The target is a bacterial NIPSNAP family containing protein.

Target sequence: MYQLRIYKVNPEKREAFHDRFKNHAMRIMQKYEFSMVAMWESFTEHDLEFIYILDWPDIETMKIQWEAFLADQEWIDIKKKMDLDIGEPVLQVTDRILNPIEYSPISTIQVP

Starting binder sequence: MEWLVEWLAEFLDKAMAKHGAPYGEELRPLLGELREAAKTQRVKPIKKALKKVYKVGSKAAEEYFTKEEKKRFKRLVDAVDNIAP

Predicted complex (target, then binder):
């Protein structure tokens, strides 16, 4: 199963958000066995969105590993420091479960 | 990430009942507020509602919770507080 994540990001904090995600979030996510499929950025007239998809074996594993990642002390410290220095760059988080559709050109995703 | 909020709410409900703690009535509207904030998916409203739950929950934790319950409470609060990676 796949999890779609859409962040509304403050455009003034775009660089800081990407630095945090690239240098810290991805590494710590791997510690908790997150399987990153792909990441995109989208600009609209009013919003900067960061979009990514995760692959999970099941919903219970997803919930357990998310709790563990979000409660990770290194991650907590990194987020606290950025919030103090410049404020939290993420304004809103959309979260959706996606199920594969057989007739899709890519119905299952293999991560090398 | 509404399941993290539900896990925190269920933990607090169970802990209040287990210990016969008098904080359940005070927590009920605050947990309702947190659930509504979670539906908005907006980071600031969620953190604001969580602070209210944490303030009351911390009083209960100090007076009634075991060491393991305090750890679980902190872990759930931290997870909800950091809902945006």
């Amino acid at each position: 199963m796949y999890q779609l994540r859409i962040y509304k990001v403050n455009p003034e904090k775009r660089e800081a958000f990407h630095d945090r995600f690239k240098n810290h979030a991805m590494r710590i996510m791997q510690k908790y066995e997150f399987s990153m499929v792909a990441m995109w950025e989208s600009f609209t007239e009013h919003d900067l969105e960061f979009i990514y998809i995760l692959d999970w074996p099941d919903i219970e594993t997803m919930k357990i590993q998310w709790e563990a990642f979000l409660a990770d002390q290194e991650w907590i410290d990194i987020k606290k420091k950025m919030d103090l220095d410049i404020g939290e760059p993420v304004l809103q988080v959309t979260d959706r479960i996606l199920n594969p559709i057989e007739y899709s050109p890519i119905s299952t995703i293999q991560v090398p | 990430m509404e399941w993290l909020v539900e896990w925190l709410a269920e933990f607090l409900d169970k802990a209040m009942a287990k210990h016969g703690a008098p904080y359940g009535e005070e927590l009920r509207p605050l947990l309702g507020e947190l659930r509504e904030a979670a539906k908005t998916q907006r980071v600031k409203p969620i953190k604001k509602a969580l602070k209210k739950v944490y303030k009351v929950g911390s009083k209960a934790a100090e007076e009634y919770f075991t060491k393991e319950e305090k750890k679980r409470f902190k872990r759930l609060v931290d997870a909800v507080d950091n809902i945006a990676p």

All structures and binding effects described here are inferred by computation, not observed in experiments.

What happens when the binder takes Q41H and R72I together? Predicted affinity decreases. Loop residue 41 keeps its backbone hydrogen bond with target Val93, but histidine trades glutamine's bond to Thr94 for one to the Val93 backbone. In helix 4, uncharged Ile72 cannot keep arginine's salt bridge with target Glu67. Either mutation could be responsible, and the starting sequence remains the working design.

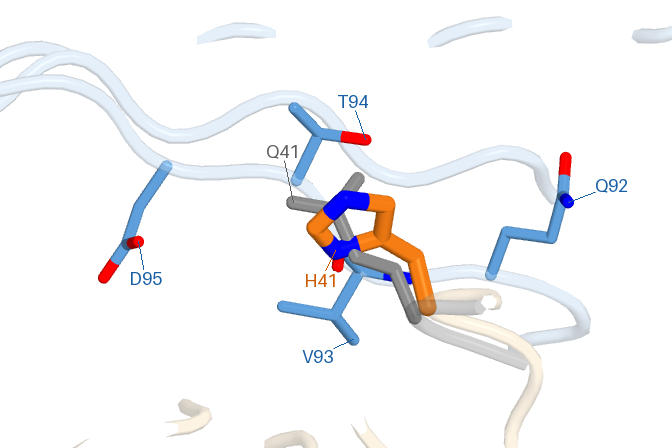
Q41H beside target Gln92, Val93, Thr94 and Asp95, with the old side chain gray, the new one orange and target residues blue. Only one of the repeated predictions is pictured each time, with dashes for its possible hydrogen bonds; the discussion ignores those that don't recur across predictions.

How does L76R, in helix 4, fare? It is predicted to diminish binding and is dropped. Leu76 only grazes target Glu67, and arginine finds no steady partner despite its complementary charge. Helix 1 also shifts its contacts, with binder Leu4 leaving Glu67 for Leu70 and Trp7 losing target Lys63, which may contribute.

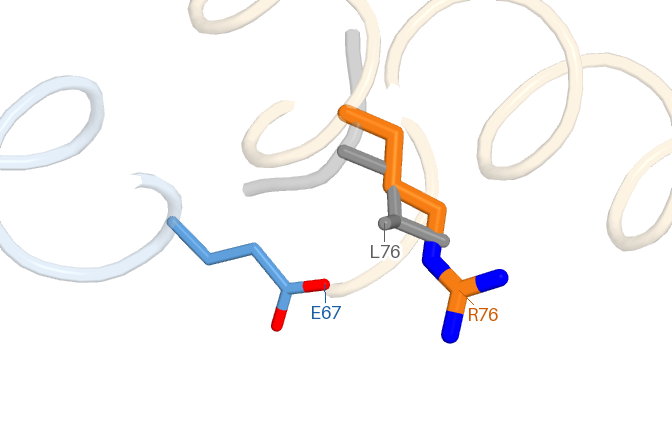
L76R with target Glu67.

What do the conservative mutations R42K and I83V do? Predicted affinity holds about level, and neither is kept. In the binder's middle loop, lysine rests against target Gln92 as arginine did. In its tail, Ile83 only brushes the target, while Val83 makes a backbone hydrogen bond to target Arg5, with no evident net benefit.

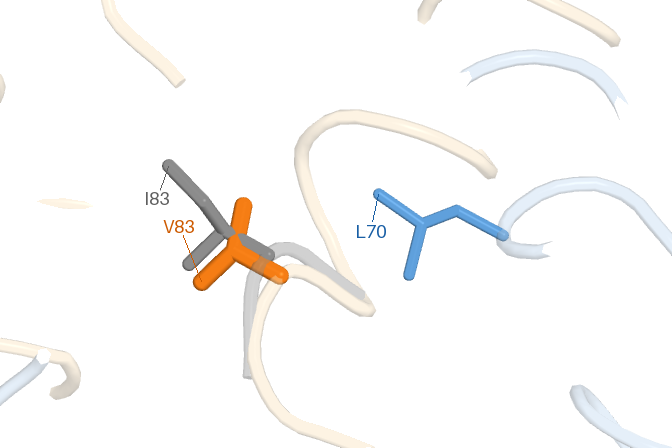
I83V with target Leu70.

What if helix 1 receives L4K and W7K? The result is a large predicted loss, and the model can no longer place the binder reliably. In the working design, which stays, Leu4 lies against target Glu67 and Trp7 against Lys63 and Glu67. Those charged residues have nonpolar stems, so removing both hydrophobic partners may be costly, though no dependable structure supports that explanation.

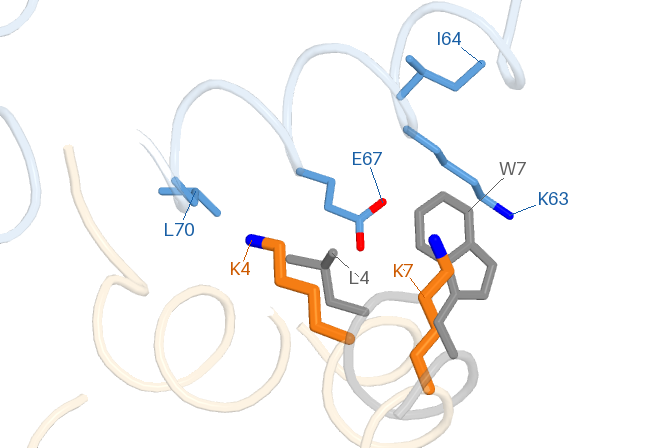
W7K and L4K with target Lys63, Ile64, Glu67 and Leu70.

Where does pairing Q41N with I83M lead? The pair is predicted to boost binding and enters the working design. The shorter Asn41 gives up the bond to target Thr94 but retains both packing and backbone pairing with Val93. Met83 bonds through its backbone to target Arg5, and neighboring binder Asn82 gains a backbone bond to Trp75 and contact with Ile76. A better seated tail is a plausible reason, but neither mutation can take the credit alone.

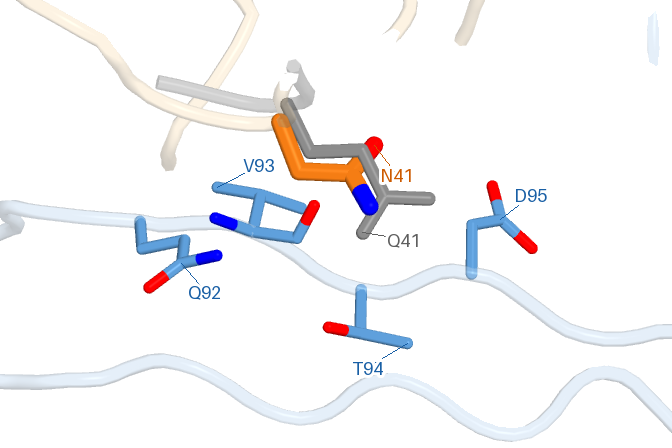
Q41N beside target Gln92, Val93, Thr94 and Asp95.

What is the effect of R72L by itself? Predicted binding is essentially unchanged, so Arg72 stays. Leucine loses the salt bridge with target Glu67, while binder Arg75 and Ala79 pick up contacts with target Ala71 and Leu70. This bridge appears dispensable, which casts more suspicion on Q41H in the earlier pairing with R72I.

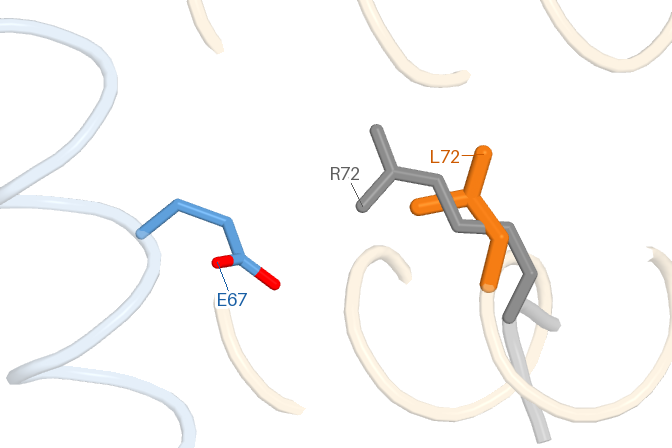
R72L with target Glu67.

How does the model respond to K47M in helix 3? It predicts much the same affinity, and the mutation is set aside. Lys47 has only marginal contact with target Asp83 here, and methionine has no steady contact at all. A charge on the rim of this interface seems to contribute little.

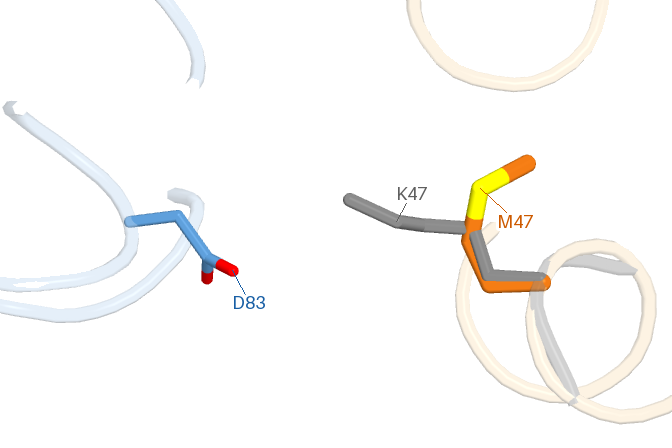
K47M with target Asp83.

What follows from V43M with N82R? Predicted affinity decreases sharply, and both are discarded. At the start of helix 3, Met43 preserves backbone pairing with target Leu91 but loses valine's contact with Val90. At the end of helix 4, Arg82 only skims the target, whereas asparagine bonded to Trp75 and nestled against Ile76 and Lys79. The binder's tail also loses contacts with target Arg20 and Phe21. Both sites may suit compact residues better.

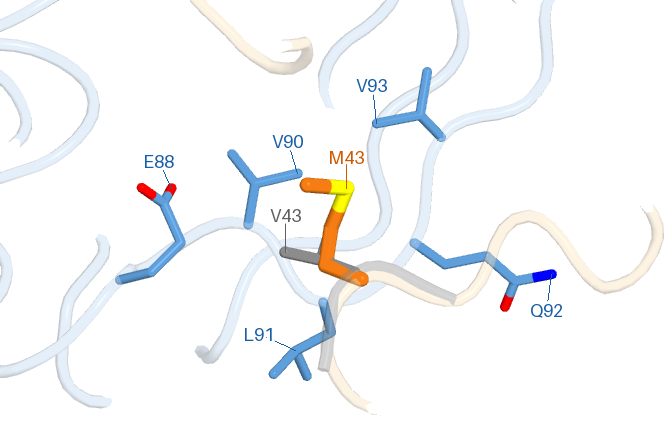
V43M beside target Glu88, Val90, Leu91, Gln92 and Val93.

What does P85A do at the binder's last residue? It brings a predicted gain and is carried forward. Proline sits in a largely aromatic pocket formed by target Tyr7, Phe21, Met29, Trp66, Phe69 and Trp75, with a backbone hydrogen bond to Arg20. Alanine gives up Met29 and Trp66 but keeps the rest and adds a backbone bond to Tyr7. Freed from proline's ring, the terminus may position its polar atoms better, outweighing the lost packing.

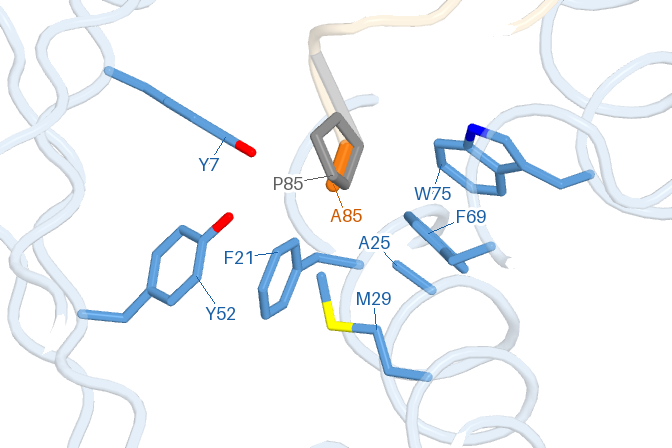
P85A among target Tyr7, Phe21, Ala25, Met29, Tyr52, Phe69 and Trp75.

How do R42H and A84V perform together? The design is far less likely to bind, by the model, and is not adopted. His42 still leans on target Gln92. In the tail, Val84 keeps alanine's contacts with target Lys79 and Val90 and also reaches Tyr7 and Val93, while a salt bridge from binder Lys47 to target Asp83 disappears. The added contacts do not explain the loss, though a branched residue might crowd the tail.

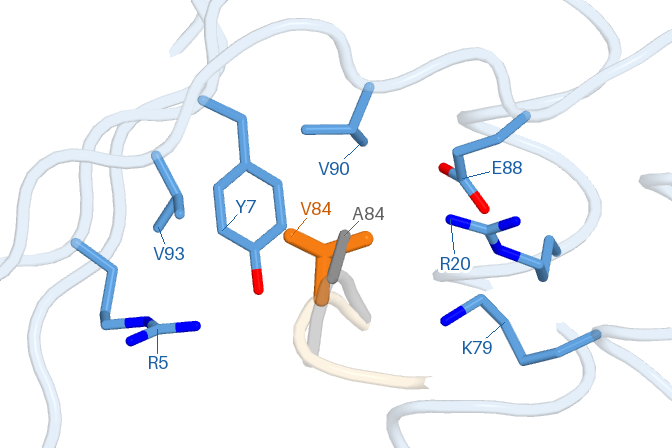
A84V among target Arg5, Tyr7, Arg20, Lys79, Glu88, Val90 and Val93.

And what of N41S with A84I? This pair is predicted to diminish binding greatly, so the working design stands. Ser41 exchanges packing against target Val93 for a hydrogen bond to its backbone. Ile84 adds contact with Val93, but binder Ala85 loses its bond to target Arg20 and its contact with Phe21. Bulk at position 84 may dislodge the terminus, although the serine could share the blame.

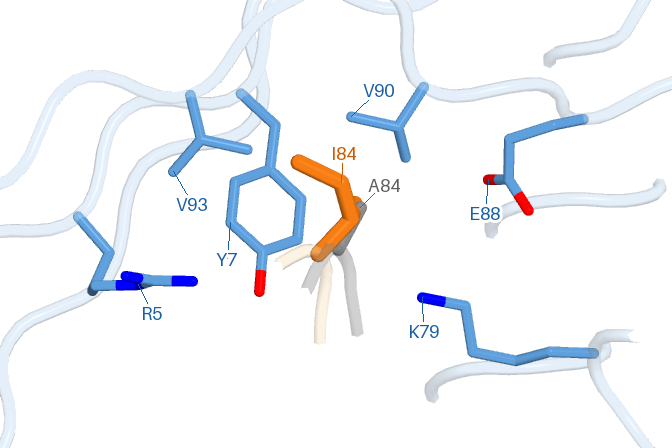
A84I among target Arg5, Tyr7, Lys79, Glu88, Val90 and Val93.

What happens when W7L accompanies L76R? Predicted affinity increases, and both mutations join the working design. Leu7 only brushes target Lys63 and Glu67, where tryptophan made firm contact, and Arg76 now forms a salt bridge with Glu67. Along helix 1, binder Trp3 gains a hydrogen bond to target Asp95, and Leu4 moves from Glu67 to Leu70. L76R alone gave a predicted loss in an earlier background, so the smaller Leu7 may make room for the arginine, though the intervening mutations could also matter.

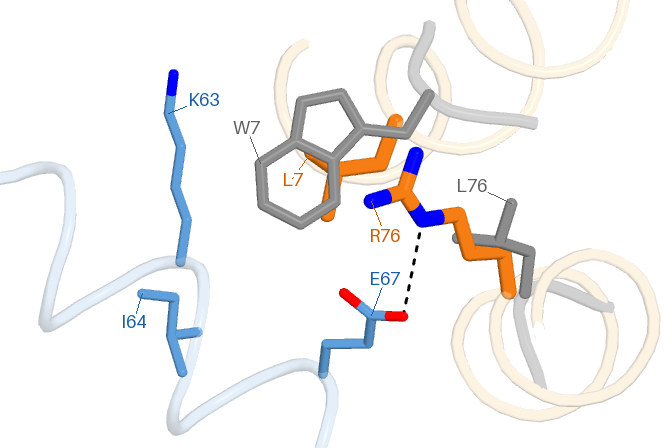
W7L and L76R with target Lys63, Ile64 and Glu67.

What comes of V43S alone? A predicted loss, so valine is retained. Serine keeps the backbone pairing with target Leu91 and adds a hydrogen bond to the Val90 backbone, but loses valine's packing against both residues. The polar bond apparently cannot replace the fit between hydrophobic side chains.

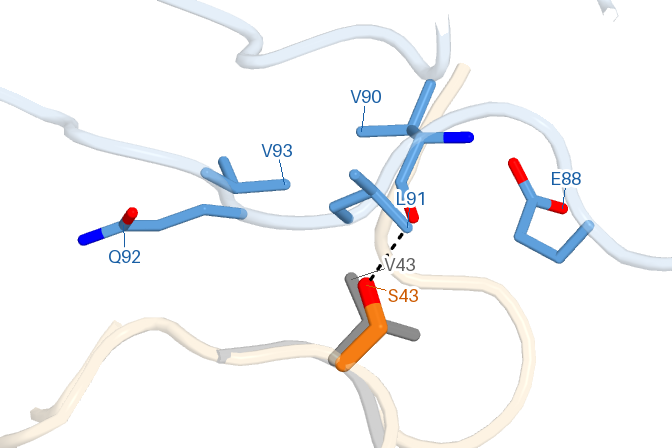
V43S beside target Glu88, Val90, Leu91, Gln92 and Val93.

How does N41M combine with D78F? The design is less likely to bind, by the model, and is left behind. Met41 still pairs with the backbone of target Val93, but its side chain moves onto Gln92 and Thr94. In helix 4, Phe78 keeps aspartate's contact with target Ile76 and loses Ala71. Binder Asn82 also lets go of Trp75 and Ile76, suggesting that the ring disturbs this end of the helix, though its effect is not isolated.

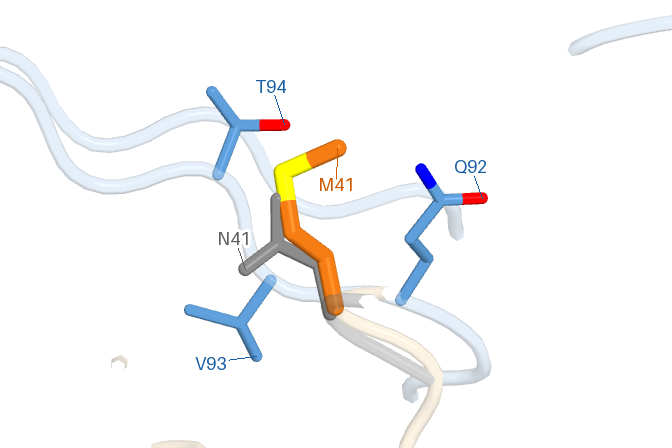
N41M beside target Gln92, Val93 and Thr94.

What if W3F and A85W alter opposite ends of the binder? Predicted affinity decreases steeply, and neither is kept. Trp3 lies against target Met62, Lys63 and Trp66 and bonds to Asp95, whereas Phe3 holds only Lys63. Trp85 touches more of the aromatic pocket, including Met29 and Trp66, but loses alanine's backbone bonds to Tyr7 and Arg20. Filling the pocket may displace the terminus, and the weakened contacts in helix 1 could matter just as much.

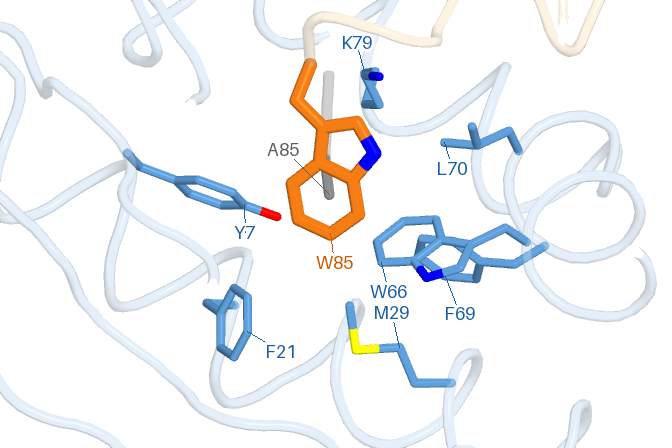
A85W among target Tyr7, Phe21, Met29, Trp66, Phe69, Leu70 and Lys79, with the old binder laid onto the new pose.

How does W3F fare alongside N82Q? This too is a large predicted loss, and the working design is unchanged. Phe3 retains its packing this time, but lacks the ring NH with which tryptophan can bond to target Asp95. The longer Gln82 trades its bond with target Trp75 for bonding to Lys79, and binder Ala85 loses Trp75 as well. Both designs with Phe3 do poorly, which points toward tryptophan without proving the case.

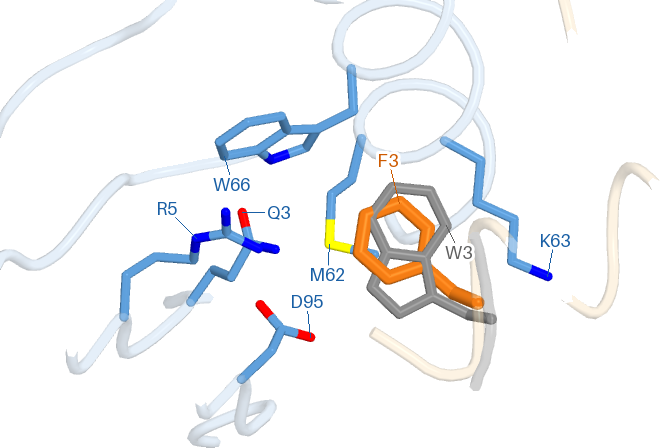
W3F among target Gln3, Arg5, Met62, Lys63, Trp66 and Asp95.

What does R42H do on its own? Predicted affinity hardly moves, and arginine stays. Histidine lies against target Gln92 just as arginine does. Although the background has changed, this makes A84V the likelier cause of the large predicted loss when the two were combined.

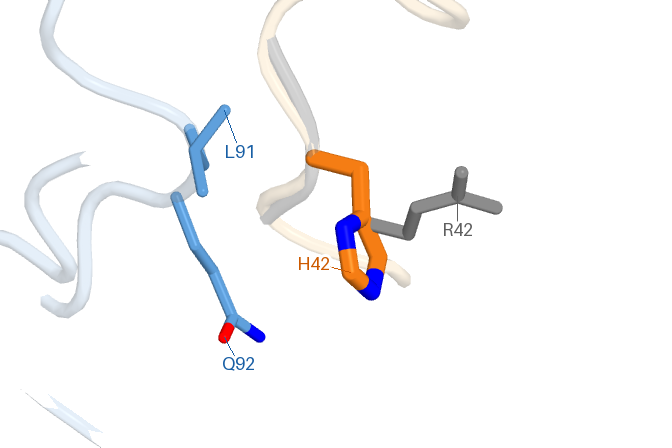
R42H beside target Leu91 and Gln92.

What results from N41D with R42M? The design is about as likely to bind, by the model, and is not carried forward. Asp41, similar in size to asparagine, keeps its contacts with target Val93, adds packing against Gln92 and Thr94, and bonds to Thr94. Met42 still rests on Gln92. This loop seems able to tolerate a change in charge while its backbone pairing holds.

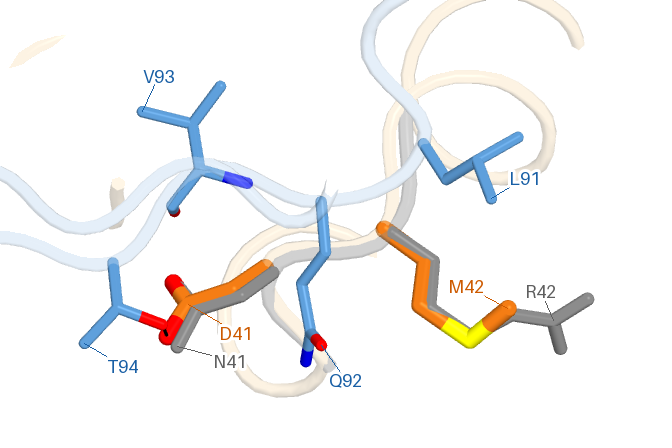
N41D and R42M beside target Leu91, Gln92, Val93 and Thr94.

The best design overall carries W7L, Q41N, L76R, I83M and P85A. It has a confidently modeled interface and a large predicted gain over the start.

Final binder sequence: MEWLVELLAEFLDKAMAKHGAPYGEELRPLLGELREAAKTNRVKPIKKALKKVYKVGSKAAEEYFTKEEKKRFKRRVDAVDNMAA

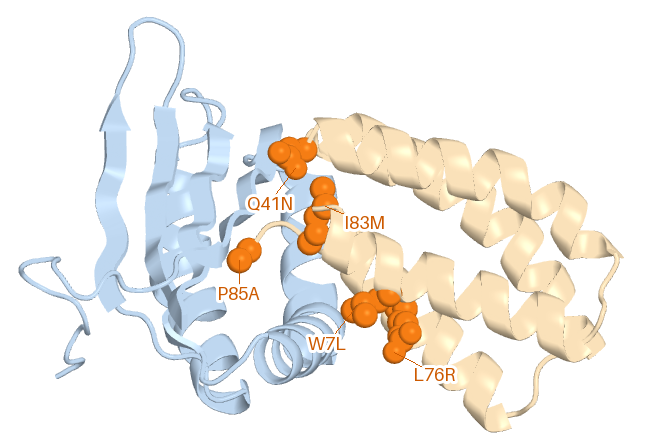
The whole final complex, with the target pale blue, the binder pale orange and side chains that differ from the start as orange spheres.

The predictions favor a binder that holds this target in several places. Along the target's strand, binder positions 41 and 43 pair with the backbones of Val93 and Leu91. Position 43 favors compact, hydrophobic valine over serine, and probably over methionine. Position 41 does well with asparagine and appears to accept aspartate, while position 42 tolerates varied side chains.

Against the target's helical face, the predictions favor tryptophan at binder position 3, which combines packing with a bond to Asp95, and hydrophobic residues at 4 and 7 rather than a pair of lysines. Binder Arg75 and Arg76 meet target Glu67, with Arg76 favored only in the design that also brought Leu7. The charges at binder positions 47 and 72 appear optional.

At the binder's far end, the favored arrangement is Asp78 and Asn82 against target Ile76, followed by small alanines at 84 and 85, whose backbones reach target Lys79, Arg20 and Tyr7. Larger residues at 78, 82, 84 and 85 are best avoided, with the caveat that each was tried alongside another mutation. At the aromatic pocket, the model seems to favor well placed backbone hydrogen bonds over added bulk.